Scientist: The target is the UPF0303 protein YBR137W from Saccharomyces cerevisiae.

Target sequence: MVVLDKKLLERLTSRKVPLEELEDMEKRCFLSTFTYQDAFDLGTYIRNAVKENFPEKPVAIDISLPNGHCLFRTVTYGGSALDNDFWIQRKKKTALRFGHSSFYMGCKKGDKTPEEKFFVDSKEYAFHGGAVLIQSERSDYPYACLTISGLKQEEDHLMAVSSLIAFANESLEEDLNLD

Starting nanobody, numbered sequentially along the chain: QVQLVETGGGLVQPGGSLRLSCTASGFTGGGGYSRWVRQAPGKGLEWLSGISFTGRKITYADSVKGRFTISRDNAKNTLYLQMNSLQPDDTAVYFCAAGILYVDSGFGLRVAADYWGQGTQVTVSS

Folding the sequences together gives this model.
Amino acid sequence: MVVLDKKLLERLTSRKVPLEELEDMEKRCFLSTFTYQDAFDLGTYIRNAVKENFPEKPVAIDISLPNGHCLFRTVTYGGSALDNDFWIQRKKKTALRFGHSSFYMGCKKGDKTPEEKFFVDSKEYAFHGGAVLIQSERSDYPYACLTISGLKQEEDHLMAVSSLIAFANESLEEDLNLD
Amino acid sequence: QVQLVETGGGLVQPGGSLRLSCTASGFTGGGGYSRWVRQAPGKGLEWLSGISFTGRKITYADSVKGRFTISRDNAKNTLYLQMNSLQPDDTAVYFCAAGILYVDSGFGLRVAADYWGQGTQVTVSS
């Protein structure tokens, strides 16, 4: 299970993290392979992590191919509104179109509207954290998009990226130093 | 409170097999990785095998590769070690360990907490 770092969450909330650092964090979300089983395992991992970090909060989780085909969709608790489904679609559309997380794109947009900065319709594109690309080490085209909705946008983003980094992680034997 | 409990140890003849279990309580999923470690009489700790939370990544020490198999069942919060072709020098206390992970402020993957069981004795003797 992954837990959210309070200091990192405070940094993301400040909006003062340079775009280069956000991009570096997302580069750690590269995988060598990504199968249907990986989507189920990742989705299940995230559902458990969200429930432990945010008990009783209804959160929606989606893993979809770039063409929109759903590989995994779940909620953590009852009471999730259909509005979360619209948020997921809009965040995912932003990440897939611009090639960066919806949080990164929100920071890049700044105070301008999506229409002013990127010439897209804000009814179709959300520039709020929660969508992160599942990237290939071998291709510029992503395997899928992971999208979370139902928390604060910084929490949605950090849950997604932290879980994906932990999922991609090797066994960490080097960090366990057995004397 | 997180607690790990190993079971399945005991006395076995050379060439025999045992299956160890490690059940976690106090949280779901055991973090991002789990591992088995042993301590032979009068020796230090020896890392044996590690497995990621999803079971996607598995590693073995050369001393046990081909004889031992690590696995997990996340629905039961249980880690397993199947031990085959046991020899007298496999006699040890066997521990399971699990970590909780986080991504730190510098975007590094770190261990938030590291939990160990109390161990189970395995004795390989005629």

All structures and binding effects here are computed predictions, not measurements.

Does the I100R mutant, in CDR3, retain less predicted affinity than the starting design?

Colleague: No, it retains about the same. Arginine rests against target Val3 as isoleucine did, probably because its long carbon stem can serve the same purpose. The starting design remains the incumbent, the best so far and the basis for the next mutant.

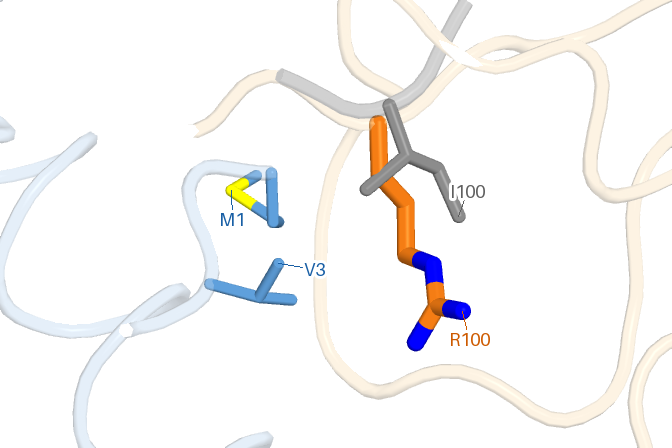
I100R, with the old side chain in gray, the new one in orange and target Met1 and Val3 in blue. Each close-up shows one of several predicted models, with close polar atoms joined by dashes; the description keeps to bonds found in a majority of the models.

Scientist: In which direction does F107L, also in CDR3, push predicted binding?

Colleague: It stays roughly put, so the incumbent stands. Binder Phe107 lies against target Leu8, Glu21 and Met25. In a shifted pose, leucine meets target Asp24, Met25 and Arg28 and keeps the backbone hydrogen bond to Arg28. The aromatic ring seems dispensable.

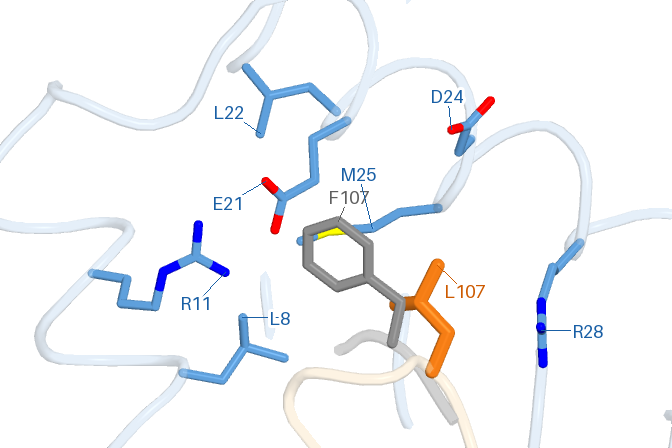
F107L beside target Leu8, Glu21, Asp24, Met25 and Arg28.

Scientist: Is T28P/G31L/F107L, which adds two CDR1 replacements to that leucine, an upgrade for binding?

Colleague: No, the prediction is a probable downgrade, and it isn't kept. Binder Pro28 touches target Glu52 without threonine's hydrogen bond, Leu31 loses glycine's backbone bond to target Met1, and Leu107 meets target Asp24 and Met25. Since F107L alone is neutral, the CDR1 pair is suspect, perhaps for restricting the loop, but neither is isolated.

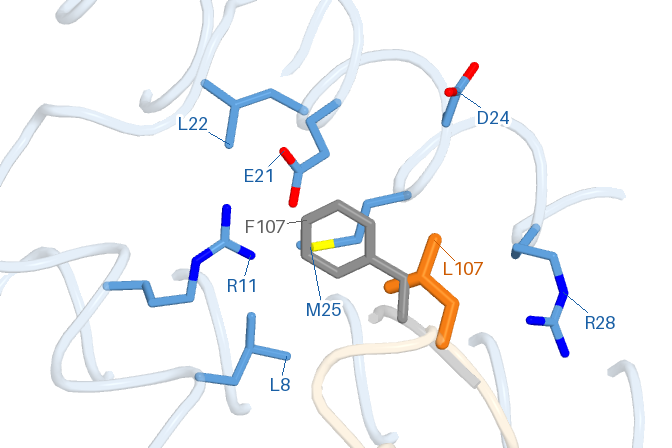
F107L within T28P/G31L/F107L, beside target Asp24, Met25 and Arg28.

Scientist: Does S105E, in CDR3, strengthen binding?

Colleague: No, predicted binding stays about the same. Binder Ser105 hydrogen-bonds through its backbone to target Arg11, whereas glutamate leans on target Lys7 and Leu8. Despite the positive charges nearby, no salt bridge appears. The incumbent keeps its serine.

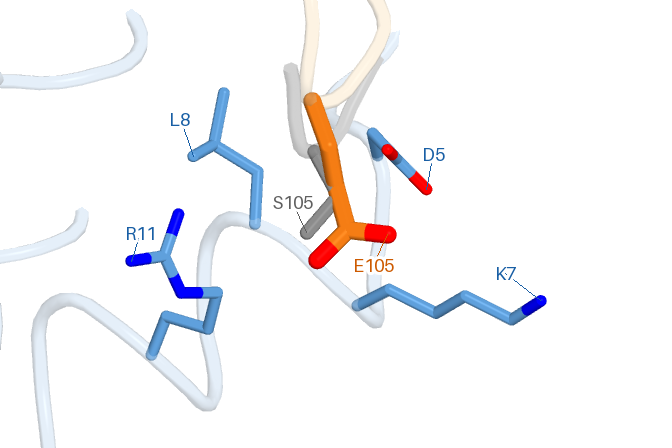
S105E beside target Lys7, Leu8 and Arg11.

Scientist: Does the neighboring D104L mutant retain less affinity than the incumbent?

Colleague: Yes, it is predicted to retain far less, and no reliable bound arrangement emerges. Binder Asp104 only grazes target Asp5 and Leu8, so its contacts don't explain the loss. Aspartate may support the shape of CDR3, and it stays.

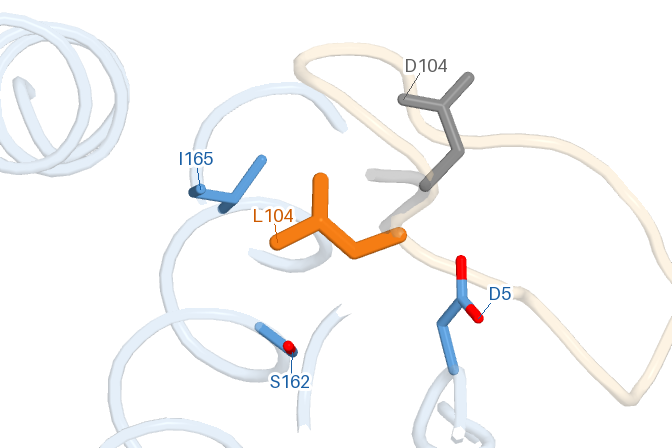
D104L with target Asp5, Ser162 and Ile165.

Scientist: In which direction does V103S, in the same loop, push binding?

Colleague: Steeply downward in the prediction, so it is dropped. Binder Val103 nestles against Ser162 and Ile165 on a target helix, while the serine mutant cannot be placed with confidence. A small polar side chain probably cannot replace valine's nonpolar packing.

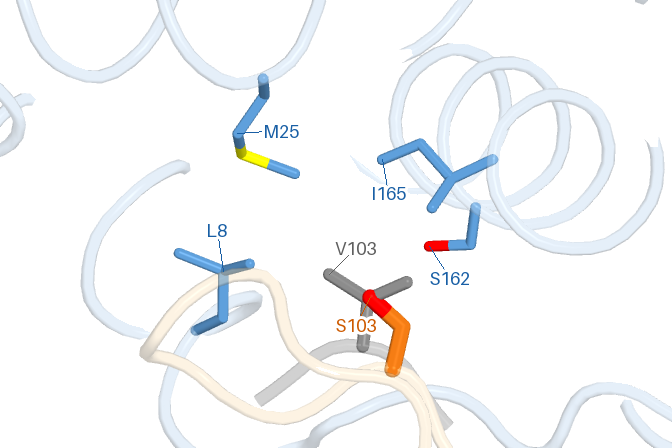
V103S with target Leu8, Met25, Ser162 and Ile165.

Scientist: Is Y102W, a larger aromatic in CDR3, an upgrade over the incumbent?

Colleague: No, it's a predicted downgrade, and tyrosine stays. Binder Tyr102 covers target Val3 and Asp5, but tryptophan keeps only Asp5. The bulkier ring may fit poorly along the target's N-terminal segment.

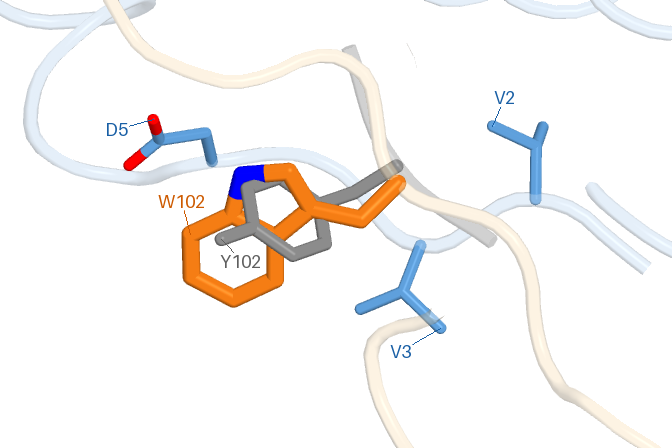
Y102W beside target Val2, Val3 and Asp5.

Scientist: Does G31M/R35M/S52Y, spanning CDR1 and CDR2, strengthen binding?

Colleague: No, modelled binding is about the same, and the incumbent stands. Binder Arg35 and Ser52 have no steady partners, whereas Met35 reaches target Leu176, and Tyr52 hydrogen-bonds to target Asn169 and the Leu172 backbone. However, binder Met31 loses the backbone bond to target Met1, and binder Thr54 and Lys57 lose packing. Gains and losses may cancel.

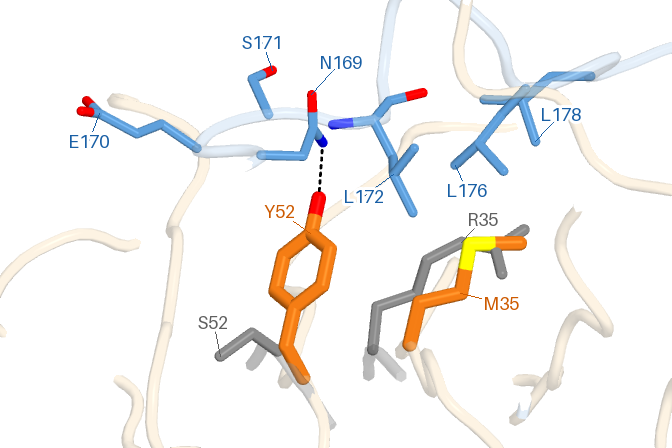
S52Y and R35M with target Asn169, Leu172 and Leu176.

Scientist: Does the G99L mutant, near the start of CDR3, retain less affinity than the incumbent?

Colleague: No, it is predicted to hold more, and it becomes the incumbent. Binder Gly99 has no lasting contact, while leucine reaches target Asn177. The pose shifts, bringing binder Phe27 against target Met1 and adding hydrogen bonds from binder Thr28 to the target's Asn48 backbone and from the binder's Tyr33 backbone to target Glu173. Added packing or a less flexible loop could be responsible.

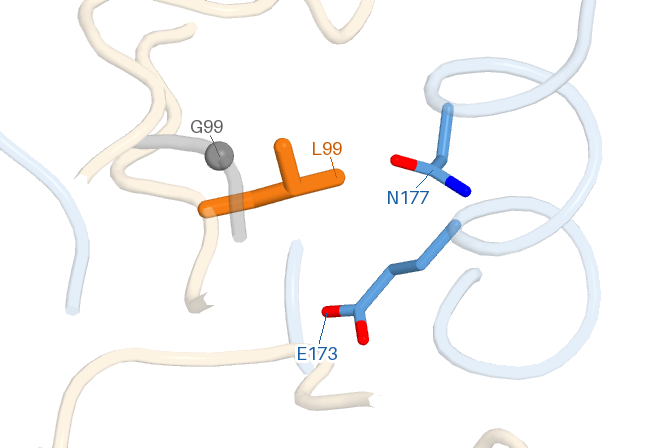
G99L beside target Glu173 and Asn177.

Scientist: With Leu99 carried forward, in which direction does R56Y, in CDR2, push predicted binding?

Colleague: Downward, so arginine stays. Binder Arg56 forms salt bridges with target Asp38 and Glu170 and lies against Phe167. Tyrosine only brushes target Asp38 and Asp41, and the pose moves. This acidic patch seems to prefer a positive charge to a neutral ring.

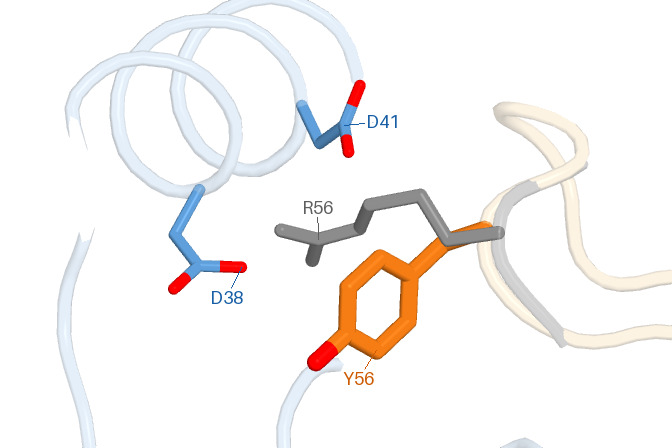
R56Y near target Asp38 and Asp41, with the old binder laid onto the new pose.

Scientist: Is G108R, in CDR3, an upgrade for binding?

Colleague: No, it's a computed downgrade and is set aside. Both glycine and arginine make only marginal contact with target Arg28, so the direct contacts say little. Charge repulsion or the loss of glycine's backbone freedom might account for it.

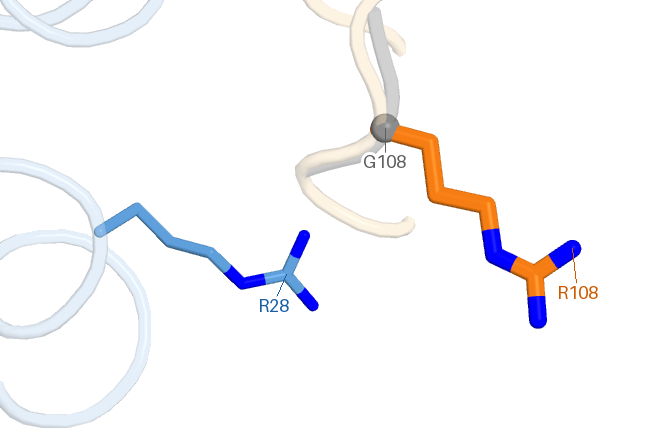
G108R beside target Arg28.

Scientist: Does L99P/F107L/L109P, all in CDR3, strengthen binding?

Colleague: No, predicted binding gets weaker, and the incumbent stays. In a shifted pose, binder Pro99 trades target Asn177 for a backbone bond with Met1, and binder Leu107 keeps only its backbone bond to target Arg28. Binder Leu109 touches target Ala166 and Leu176, whereas proline spreads over Ile165, Ala166, Asn169 and Ser171. The prolines may distort the loop, though no single replacement can be blamed.

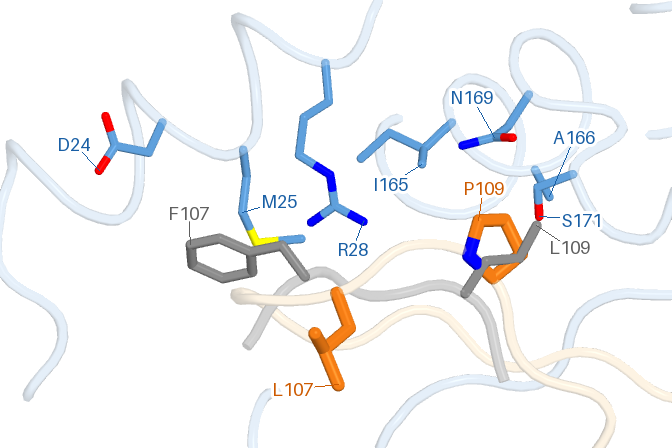
L109P and F107L with target Met25, Arg28, Ile165, Ala166, Asn169 and Ser171.

Scientist: Does the T28S/G29Y/F107Y mutant, in CDR1 and CDR3, retain less predicted affinity than the incumbent?

Colleague: Yes, it retains less and isn't kept. Binder Ser28 adds hydrogen bonding with target Asn48 and Glu52, and binder Tyr107 keeps phenylalanine's partners while bonding to the target's Glu21 backbone. But binder Tyr29 finds no steady partner where glycine skimmed target Asn48, and binder Arg35 and Thr59 lose their bonds to target Asn177 and Glu174. Those distant losses may outweigh the local gains.

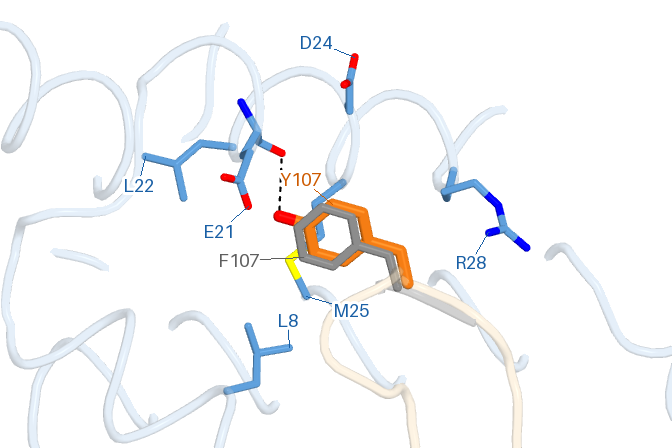
F107Y beside target Leu8, Glu21, Asp24, Met25 and Arg28.

Scientist: In which direction does F27V/S52R/L109S, one replacement per CDR, push binding?

Colleague: Sharply downward in the prediction, with no trustworthy pose, so it is discarded. In the incumbent, Phe27 meets target Met1 and Glu52, Ser52 meets target Glu170, and Leu109 meets target Ala166 and Leu176. Lost hydrophobic surface or crowding by arginine could each matter, but their effects can't be separated.

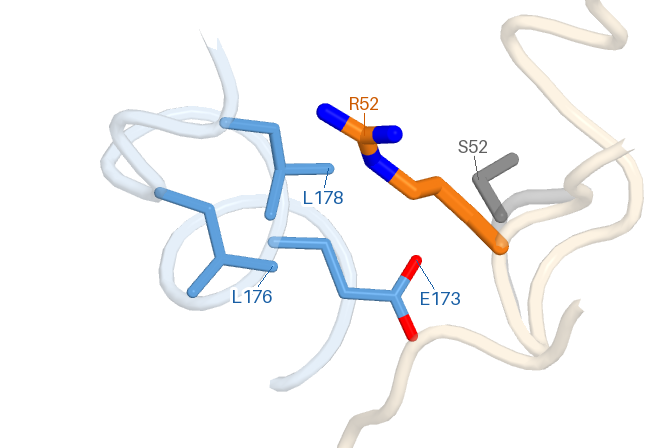
S52R near target Glu173, Leu176 and Leu178, with the old binder laid onto the new pose.

Scientist: Is T54N, in CDR2, an upgrade over the incumbent?

Colleague: No, it's a predicted sideways move, and threonine stays. Asparagine still lies against target Asp41 and Phe167 but loses threonine's hydrogen bond to Glu170. As the pose shifts, the binder's Tyr33 backbone picks up that glutamate, which may compensate.

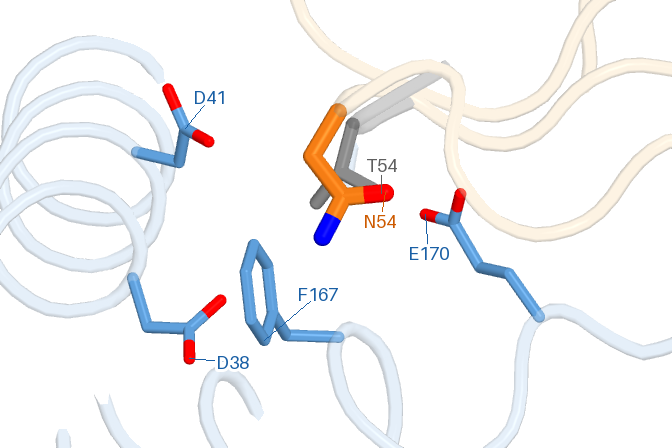
T54N beside target Asp41, Phe167 and Glu170.

Scientist: Does Y33A/L101T/L109V, with smaller side chains in CDR1 and CDR3, strengthen binding?

Colleague: Yes, it strengthens predicted binding and becomes the incumbent. Binder Ala33 gives up tyrosine's contacts with target Glu173, Glu174 and Asn177. Binder Thr101 leaves target Glu173 but keeps the backbone bonds with Met1 and Val3, and binder Val109 only skims the helix that leucine rested on. These losses don't explain the gain. Less bulk may let the nanobody settle differently, since the pose shifts, with its Thr28 and Gly29 engaging target Glu52 and its Arg35 reaching target Leu176. The credit belongs to the set.

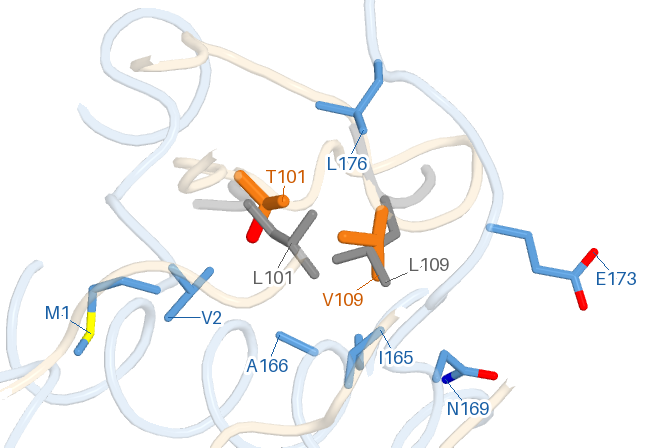
L101T and L109V with target Met1, Ile165, Ala166, Asn169 and Glu173.

Scientist: Does the K57W mutant, in CDR2, retain less affinity than this incumbent?

Colleague: No, it is expected to hold slightly more, and it is kept. Binder Lys57 hardly reaches target Phe167, Ala168 and Leu172, whereas tryptophan lies against Glu170 and Ser171. Its broad ring probably covers the helix better. Binder Arg56 gains packing with target Phe167 but loses a salt bridge to Asp41, which may limit the benefit.

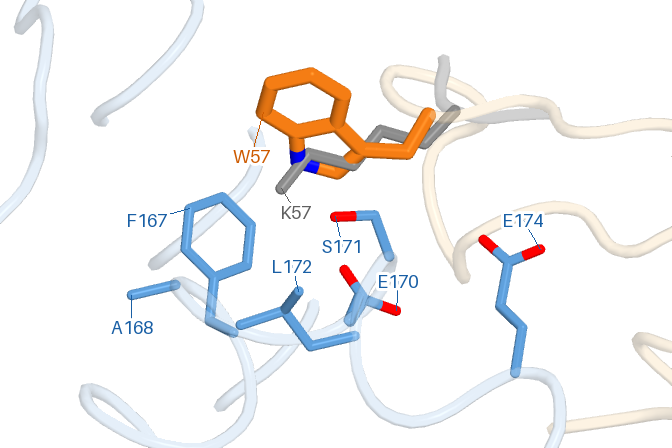
K57W beside target Phe167, Ala168, Glu170, Ser171 and Leu172.

Scientist: Which design is best overall?

Colleague: The one carrying Y33A/K57W/G99L/L101T/L109V. It is predicted to bind far better than the start, with a confidently modelled interface.

Final sequence: QVQLVETGGGLVQPGGSLRLSCTASGFTGGGGASRWVRQAPGKGLEWLSGISFTGRWITYADSVKGRFTISRDNAKNTLYLQMNSLQPDDTAVYFCAALITYVDSGFGVRVAADYWGQGTQVTVSS

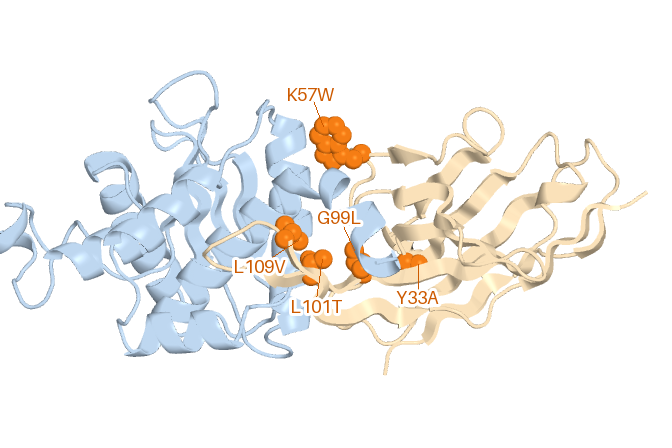
The whole final complex, with the target in pale blue, the binder in pale orange and side chains that differ from the start as orange spheres.

Scientist: What does this target want from a binder?

Colleague: The predictions favor a CDR3 that runs along the target's N-terminus, with binder Leu99 bonding backbone to backbone with target Met1, and binder Thr101 with target Met1 and Val3. They prefer leucine to glycine at binder position 99, tyrosine to tryptophan at 102, a nonpolar valine at 103 against target Ser162 and Ile165, and aspartate to leucine at 104.

In CDR2 they favor arginine at 56 near the target's acidic residues and, slightly, a broad aromatic at 57. In the final model, the binder's aromatic Phe53 also covers target Thr44, Tyr45 and Asn48, its small Thr28 and Gly29 engage target Glu52, and its hydrophobic framework residues Val37, Trp47 and Trp116 gather around target Leu178. Smaller side chains at binder positions 33, 101 and 109 are favored as a group. Positions 54, 100, 105 and 107 tolerate the single replacements tried, and Phe107 is no longer among the final design's steady contacts.

Above all, the predictions argue against serine at 103, leucine at 104 and F27V/S52R/L109S. They also disfavor arginine at 108 and the combination that puts prolines in CDR3. Extra contacts alone are a poor guide, because some mutants gain them locally and still lose predicted affinity.